# Shaping a nanobody against a DUF1905 protein

The nanobody studied here covers a surface of strands and loops, rich in aromatic side chains, on a DUF1905 domain-containing protein from Actinomycetota.

Target sequence: MEHEFEFDAQLRLWDARKSDSWTFADLPTSVADEIADLAEGVARGFGSVRVEVTIGTSTWRTSIFPGATTYVLPVKAAVRRAQGVEAGDVARVRLGLVDV

Starting nanobody: DVQLVESGGGLVQPGGSLRLSCAASGFTSPALAEGWFRQAPGKEREFIGAIFVIGGPRFYAVSEWGRFTISRDNSKNTLYLQMNSLRPEDTAVYYCAALTFGDNDDDDFSEYWGQGTLVTVSS

The two are predicted to dock like this:
Amino acid sequence: MEHEFEFDAQLRLWDARKSDSWTFADLPTSVADEIADLAEGVARGFGSVRVEVTIGTSTWRTSIFPGATTYVLPVKAAVRRAQGVEAGDVARVRLGLVDV
Amino acid sequence: DVQLVESGGGLVQPGGSLRLSCAASGFTSPALAEGWFRQAPGKEREFIGAIFVIGGPRFYAVSEWGRFTISRDNSKNTLYLQMNSLRPEDTAVYYCAALTFGDNDDDDFSEYWGQGTLVTVSS
Repeated sequence: MEHEFEFDAQLRLWDARKSDSWTFADLPTSVADEIADLAEGVARGFGSVRVEVTIGTSTWRTSIFPGATTYVLPVKAAVRRAQGVEAGDVARVRLGLVDV
Repeated sequence: DVQLVESGGGLVQPGGSLRLSCAASGFTSPALAEGWFRQAPGKEREFIGAIFVIGGPRFYAVSEWGRFTISRDNSKNTLYLQMNSLRPEDTAVYYCAALTFGDNDDDDFSEYWGQGTLVTVSS
């Protein structure tokens, strides 16, 4: 059974390290609620959920993490460069659950 | 080299309190999350709570309803777990853990774990 989601999200900087190597996308709360239900009992360490993510032509595996209001999806600079997007841009995200 | 060292475990009576400490050293970048887990014999590791900073404002998440509190002393680089109203089912090995960015372009994140400290709540 596949669990895939598609949504638009703005990429934003995280500046705790004064580095732009990472940006983050906040999942829509409706998507996050569905994922939380599906991942109940199988969430990893810090509550992370393994995902396969597609933005444009880039597909990779990573984790989403609990944030203050919703799950956050980290997007590294290499993916942004490959897709020609920057912090502040809206990206179309396709996200599938792994190991659920 | 990253090290997390738990201390403060021991034997306590039901209804008692303990404060666990986790001293951290050797990090080359700030932790993205720091937290406490426990594992009772024959059970899977259970998340207790954490301080999260990854991708946003710092916040605290705790799985217990007011019995456990997490705090941090930045001057000592030490994370604490205050446990009150302890019950026999709280008997477990308690682990400190931290999440950081990975060291190279292909790594997403690294998790570091302490060796654990035993808490026994006798009936």

All structures and outcomes below are a model's predictions, and none has been checked by experiment. Residues are numbered sequentially along each chain, not by an antibody scheme.

At the start, target Phe46 lies among binder Ala33, Phe37, Ala50, Phe52, Ala97 and Leu99. The binding loops CDR1 and CDR2 meet target Trp14, while CDR3 reaches target Trp22, Thr62, Phe65 and Pro74. Each variant is made from and compared with the current lead, initially this starting design.

## F101Y and D108W

Q: What happens when CDR3 takes a tyrosine and a tryptophan?

A: Predicted affinity falls, and neither is kept. Binder Tyr101 still rests on target Trp22, but Trp108 trades the aspartate's hydrogen bond to target Thr62 for packing on target Arg50, Arg61 and Val98. The nanobody shifts, separating its Phe52 from target Phe46. Either substitution could be responsible.

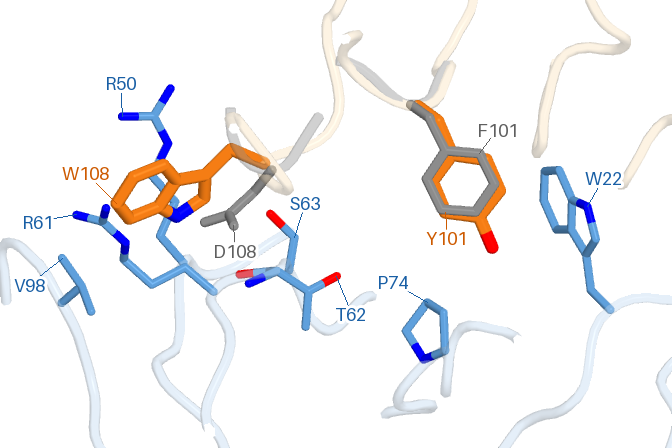
D108W and F101Y near target Trp22, Arg61 and Thr62, with the old binder laid onto the new pose, old side chains gray, new ones orange and target residues blue. Here and below, any dashes link polar atoms that lie close in one sampled model; the text goes by what most predictions agree on, which may be fewer bonds.

## L32K and D106N

Q: How does a lysine in CDR1 fare alongside an asparagine in CDR3?

A: The pair brings a large predicted loss and is dropped. Binder Leu32 packs against target Trp14 in the current lead, while Asp106 has no stable partner. The variant cannot be placed reliably, so the cost of putting charge into a hydrophobic contact is only an inference.

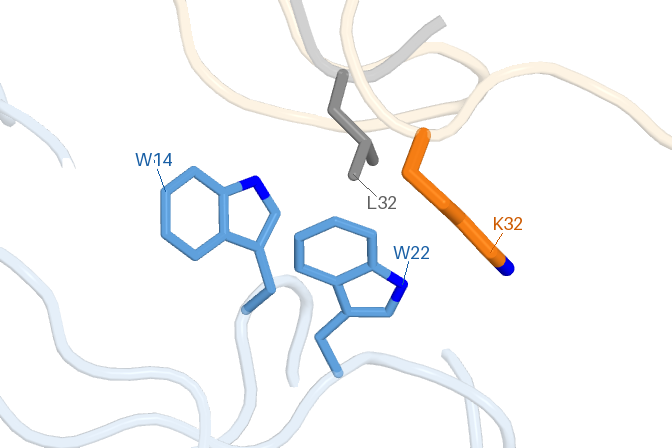
L32K beside target Trp14 and Trp22.

## F52V and D107V

Q: What do valines at these CDR2 and CDR3 positions do?

A: Predicted binding is reduced, so the current lead stays. Binder Val52 meets target Phe65 and Gly67 instead of Phe46, and CDR2 loses backbone hydrogen bonds to target Arg12 and Trp14 as the pose moves. Binder Asp107 only grazes target Lys76 and Val107 finds no steady contact, making the missing ring the likelier cause.

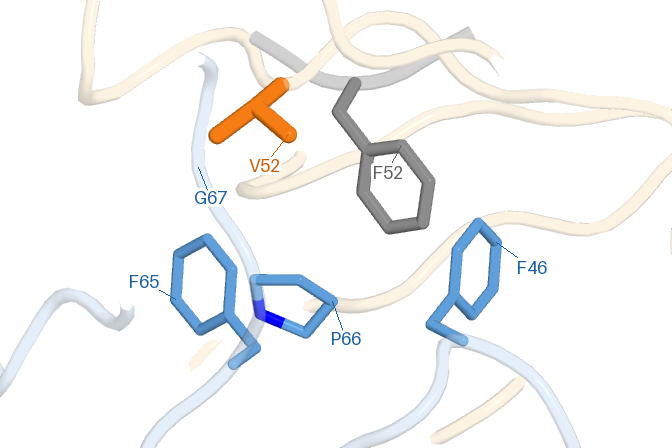
F52V with target Phe46, Phe65 and Gly67.

## F101Y

Q: What does adding a hydroxyl to binder Phe101 do on its own?

A: The variant comes out behind in the prediction and is set aside. The phenylalanine lies against target Trp22, but the tyrosine version has no dependable pose, so contacts do not explain the result.

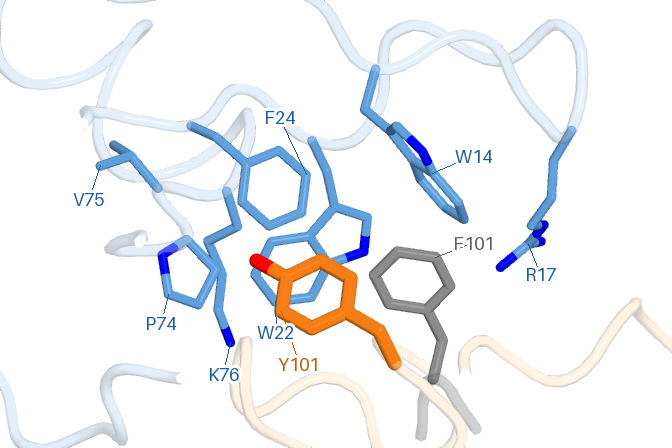
F101Y laid onto the earlier design's pose, near target Trp22, Phe24 and Pro74.

## E34R

Q: What follows from reversing this charge in CDR1?

A: The nanobody is less likely to bind, by the model, and keeps Glu34. That glutamate only brushes target Phe46. With arginine the placement is uncertain, leaving it unclear whether charge or length matters.

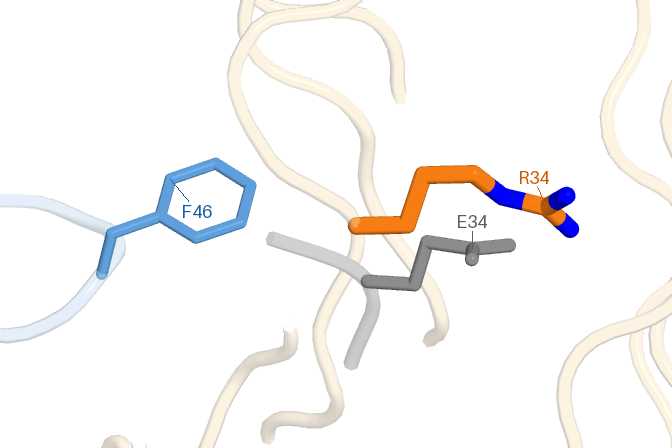
E34R next to target Phe46.

## F52N

Q: How does a small polar amide compare with the ring of binder Phe52?

A: It gives a predicted loss and is not retained. Packing on target Phe46 gives way to a faint touch on target Pro66, and the shifted CDR2 loses backbone hydrogen bonds to target Arg12 and Trp14. This suggests that a large ring here helps seat the loop.

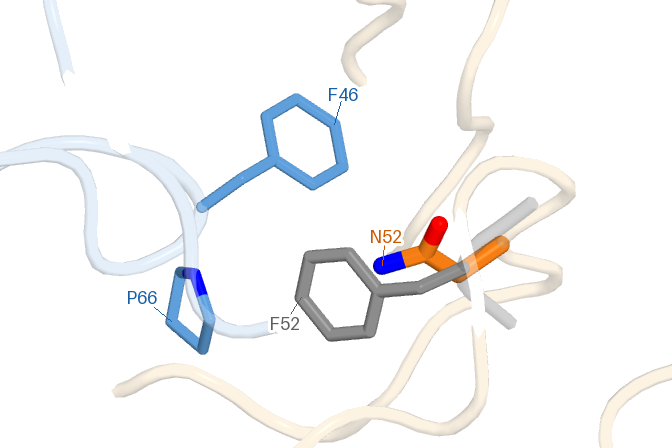
F52N with target Phe46 and Pro66.

## G35Y and A98S

Q: What if a CDR1 glycine becomes tyrosine and a CDR3 alanine becomes serine?

A: Predicted affinity falls, and both are discarded. Binder Gly35 and Ala98 sit at the very edge of contact with target Phe46. Larger side chains may crowd that ring, though there is no reliable pose to confirm it.

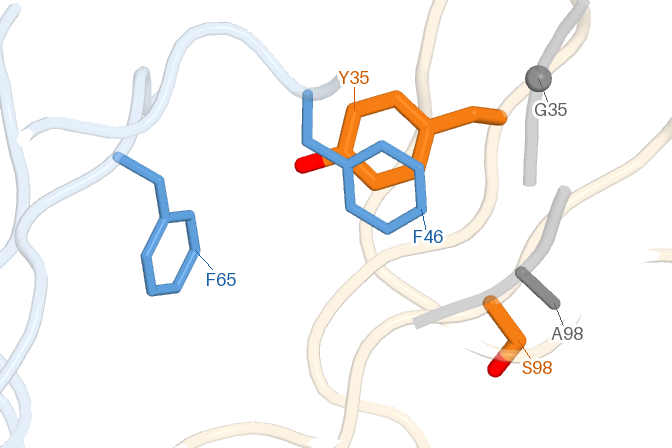
G35Y and A98S near target Phe46 and Phe65.

## V53K and I54E

Q: How do neighbouring opposite charges fare in CDR2?

A: They come out behind in the prediction, leaving the current lead in place. Binder Val53 packs on target Trp14 and hydrogen-bonds to it through the backbone, while Ile54 meets target Phe24 and Phe65. Charged groups, which favor water, plausibly suit these rings poorly, but the variant's position is unresolved.

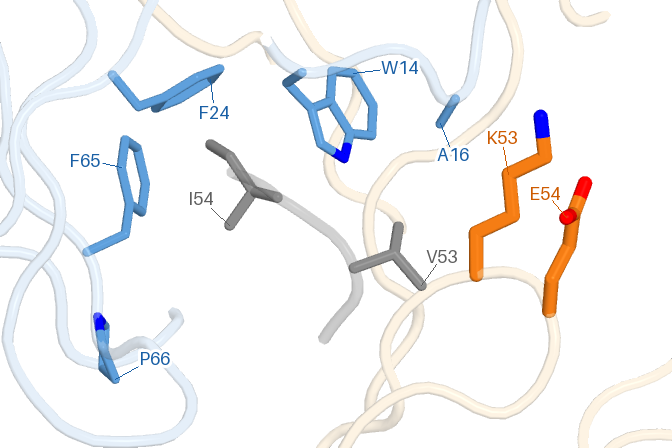
V53K and I54E laid onto the earlier design's pose, near target Trp14, Phe24 and Phe65.

## L32Y

Q: What does a tyrosine do in place of binder Leu32?

A: Predicted binding is essentially unchanged, and leucine stays. Tyr32 keeps the contact with target Trp14, adds target Phe24 and hydrogen-bonds to the backbone of target Pro66. However, the pose shifts: binder Phe52 leaves target Phe46, and binder Ile54 leaves target Phe24 and Phe65. The gains and losses appear to cancel.

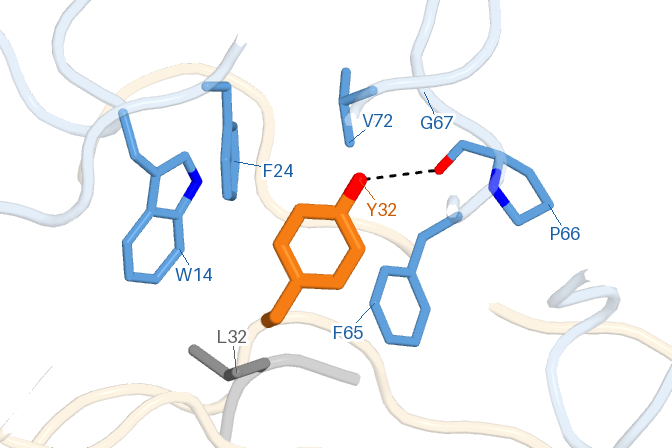
L32Y among target Trp14, Phe24 and Pro66.

## V53M and F109W

Q: What comes of enlarging hydrophobic side chains in CDR2 and CDR3?

A: The result is a predicted loss, so neither carries forward. Binder Trp109 keeps the packing on target Phe65 and Pro74 and adds Ser63. Binder Met53, though, hardly reaches target Trp14 and lacks valine's backbone hydrogen bond, while binder Phe52 parts from target Phe46. The weakened CDR2 contacts may outweigh the added one.

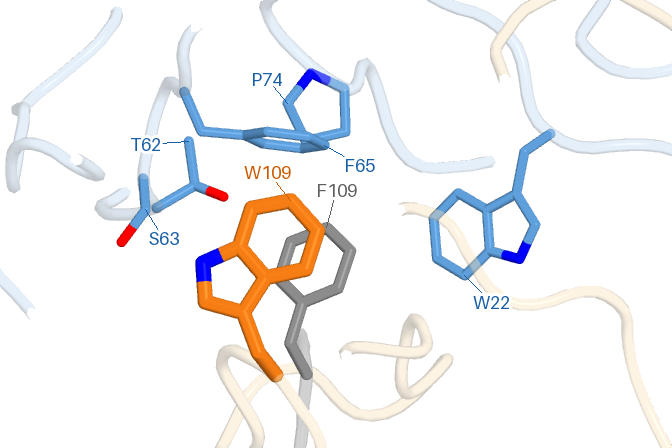
F109W with target Ser63, Phe65 and Pro74.

## G35R and G56E

Q: What happens when these binder glycines acquire charged side chains?

A: Predicted affinity falls sharply, and the glycines remain. Gly35 lies just within reach of target Phe46, and Gly56 of target Arg12 and Trp14. No trustworthy pose emerges; crowding, buried charge and backbone strain are all possible causes.

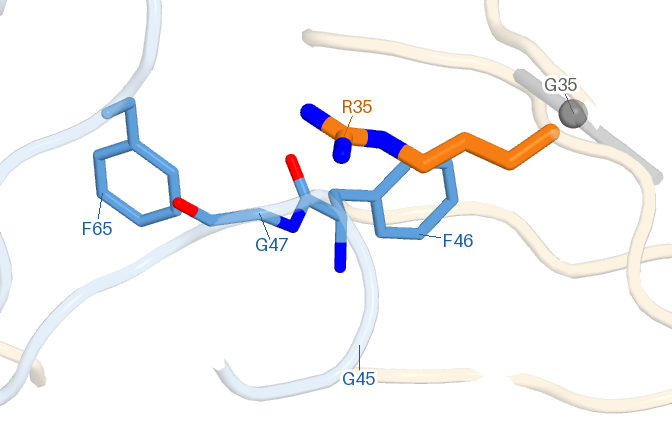
G35R laid onto the earlier design's pose, near target Gly45, Phe46 and Phe65.

## A97F and D106W

Q: How does CDR3 respond to extra aromatic rings?

A: The variant is much less likely to bind, by the model, and is dropped. Binder Ala97 packs directly on target Phe46, whereas Asp106 makes no lasting contact. Phenylalanine might fill space that the target's ring needs, but the pose is uncertain and neither substitution is tested alone.

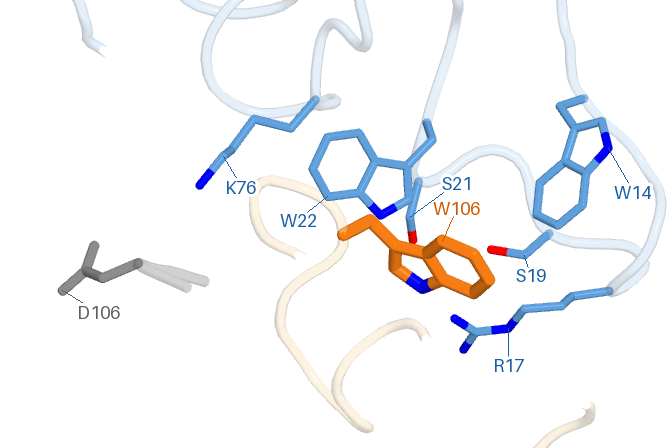
D106W laid onto the earlier design's pose, near target Arg17, Trp22 and Lys76.

## F52Y

Q: What does a hydroxyl on binder Phe52 change?

A: Predicted binding is improved, and this variant becomes the current lead. Tyr52 keeps the packing on target Phe46, hydrogen-bonds to that residue's backbone and also meets target Pro66. Binder Pro57 gains target Ala68, although Val53 loses its backbone bond to target Trp14. Unlike valine or asparagine, tyrosine offers both a ring and a polar tip, which probably suits this target loop.

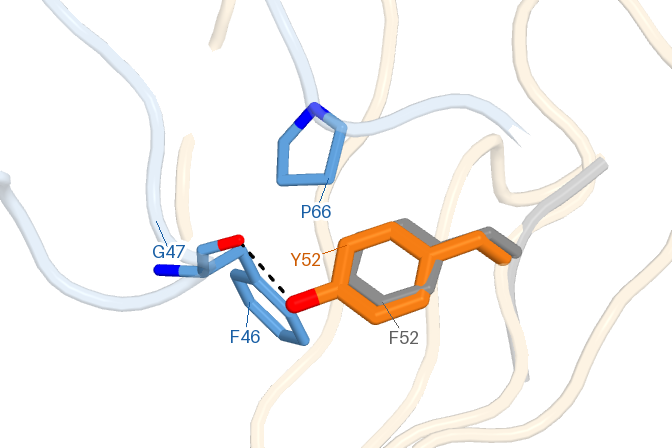
F52Y with target Phe46, Gly47 and Pro66.

## L32F and P57Y

Q: With Tyr52 in the binder, what do new rings in CDR1 and CDR2 do?

A: Predicted affinity rises, and both join the current lead. Where leucine meets only target Trp14, binder Phe32 gathers target Trp14, Trp22, Phe24 and Phe65, an aromatic cluster that seems well matched to a nonpolar ring. Binder Tyr57 keeps proline's contact with target Ala68, packs on target Gly67 and hydrogen-bonds to its backbone.

The pose adjusts: binder Tyr52 leaves target Phe46 to pack on Trp14 and bond to the Pro66 backbone, while the binder's framework Phe47 moves against target Phe46. The credit cannot be divided between the substitutions.

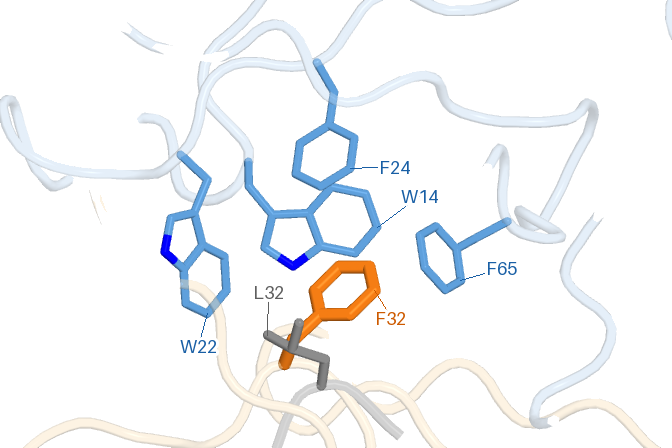
L32F among target Trp14, Trp22, Phe24 and Phe65.

## Y52A

Q: What if binder Tyr52 is trimmed to a methyl group?

A: A large predicted loss follows, so tyrosine stays. Ala52 scarcely reaches target Pro66, losing the hydrogen bond there and the packing on target Trp14. As the nanobody moves, its Tyr57 also lets go of target Gly67, suggesting that Tyr52 positions its neighbours too.

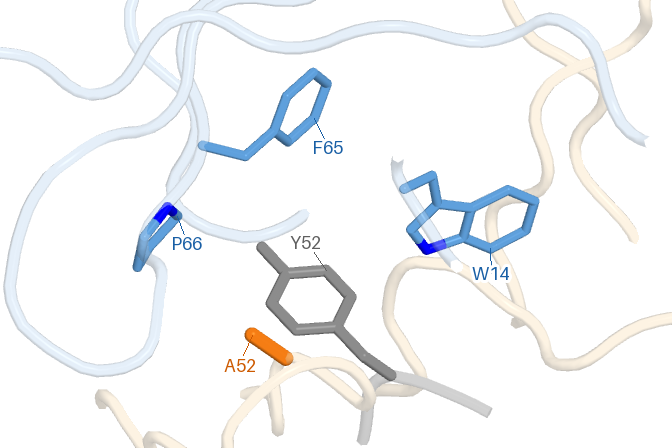
Y52A with target Trp14, Phe65 and Pro66.

## P30L and F59V

Q: How does leucine in CDR1 combine with valine in CDR2?

A: Predicted binding is greatly reduced, and the pair is rejected. Binder Pro30 only skims target Trp22, whereas Leu30 packs on target Trp14. Binder Val59 keeps target Pro66 but loses phenylalanine's contact with target Phe46, and binder Tyr57 loses its bond to target Gly67. Uncovering Phe46 is a plausible cause, though replacing the rigid proline may contribute.

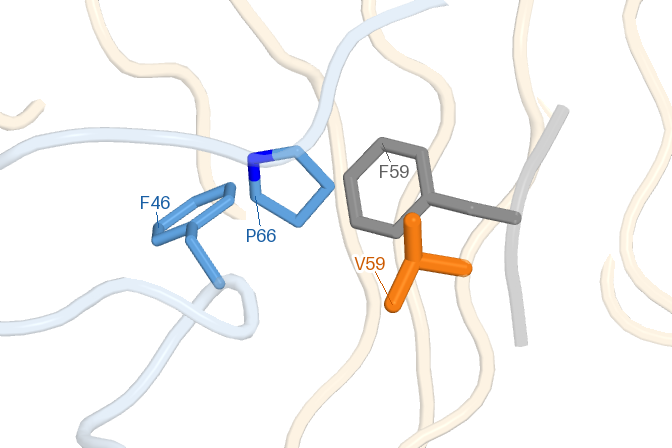
F59V beside target Phe46 and Pro66.

## F101Y with Phe32, Tyr52 and Tyr57

Q: How does F101Y fare in a binder carrying these residues?

A: It gives a predicted gain and enters the current lead. Binder Tyr101 keeps phenylalanine's packing on target Trp22 and Pro74 but not Phe24. Binder Asp103 gains hydrogen bonds to the backbone of target Ala77, in a helix, and binder Ile54 meets target Trp22. The hydroxyl shows no bond of its own, so the benefit seems indirect and, given the earlier loss, dependent on the surrounding interface.

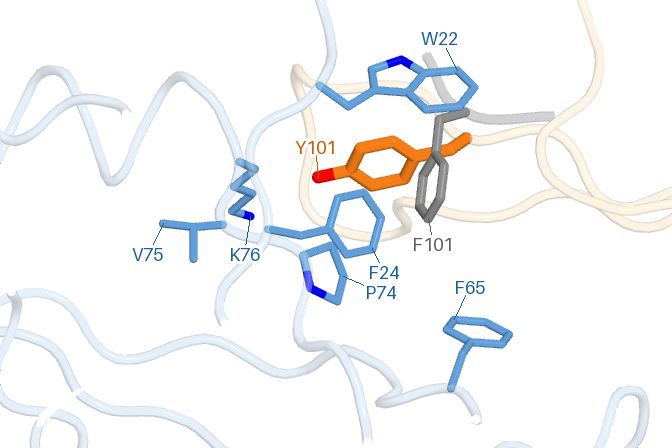
F101Y near target Trp22, Phe24 and Pro74.

## Y52N and D105G

Q: What results from smaller residues at these CDR2 and CDR3 sites?

A: The variant comes out far behind in the prediction and is not kept. Binder Asn52 still touches target Trp14 but neither packs on nor bonds to target Pro66. Binder Gly105 lacks aspartate's backbone hydrogen bond to target Lys76, and the shifted pose sheds bonds to target Gly67 and Ala77. Both loops may be loosened.

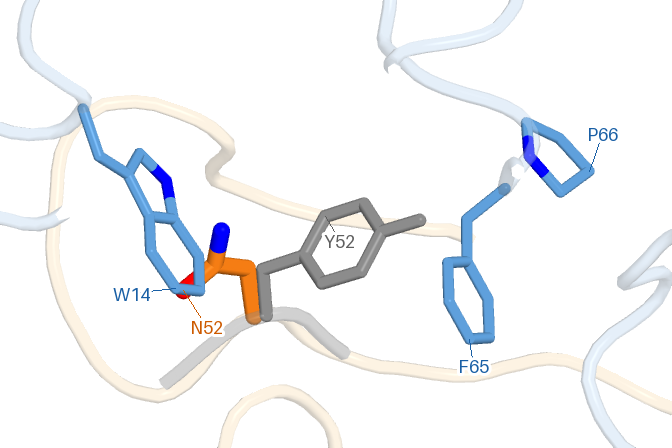
Y52N with target Trp14, Phe65 and Pro66.

## Y101F and D105P

Q: What if binder position 101 returns to phenylalanine while 105 becomes proline?

A: Predicted affinity falls steeply, and the current lead stands. Phe101 regains target Phe24, but Pro105 merely brushes target Lys76 and Ala77, without the backbone hydrogen bond. Binder Asp103 loses its hold on target Ala77. This fits a role for Tyr101 in arranging CDR3, although proline's constrained backbone could also disturb the loop.

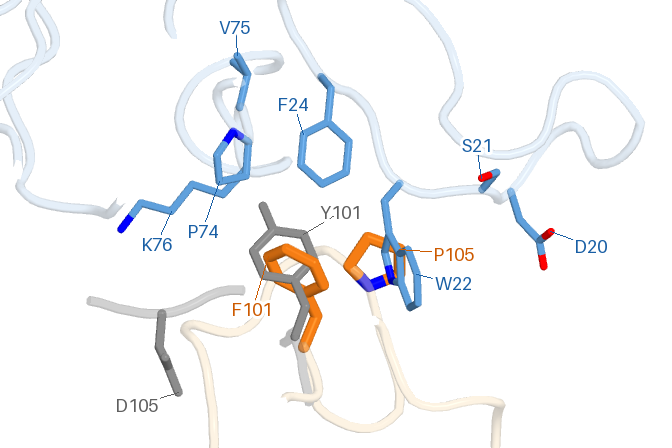
Y101F and D105P near target Trp22, Phe24, Pro74 and Lys76.

## The final design

The best design overall carries L32F, F52Y, P57Y and F101Y. It comes out far ahead of the start in the prediction, with a confidently modelled interface.

Final sequence: DVQLVESGGGLVQPGGSLRLSCAASGFTSPAFAEGWFRQAPGKEREFIGAIYVIGGYRFYAVSEWGRFTISRDNSKNTLYLQMNSLRPEDTAVYYCAALTYGDNDDDDFSEYWGQGTLVTVSS

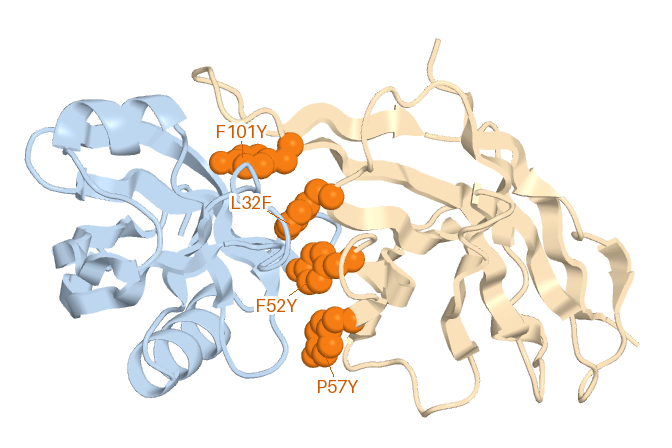
The whole final complex, with the target pale blue, the binder pale orange and side chains that differ from the start as orange spheres.

## What this target wants from a binder

The predictions favor a hydrophobic pocket for target Phe46, built from the binder's small Ala33, Ala50 and Ala97 and larger Phe37, Phe47, Phe59 and Leu99. They also favor nonpolar cover for the target's other aromatic residues, supplied by binder Phe32, Ile54 and Phe109.

Where the target offers loop backbone, at Pro66 and Gly67, the preferred partners are tyrosines at binder positions 52 and 57, which both pack and hydrogen-bond; the evidence is clearest for 52. Tyrosine at 101 is favored only after the other retained substitutions are in place. Binder Asp103, Asp105 and Asp108 form a polar edge, bonding to target Ala77, Lys76 and Thr62 respectively, with a salt bridge from Asp103 to target Arg80.

The predictions disfavor removing the ring at binder position 52 or placing arginine at 34. Paired substitutions warn, less conclusively, against charge at 32, 53 and 54, bulk at 35 and 97, a smaller residue at 59, and replacing the aspartates at 105 and 108.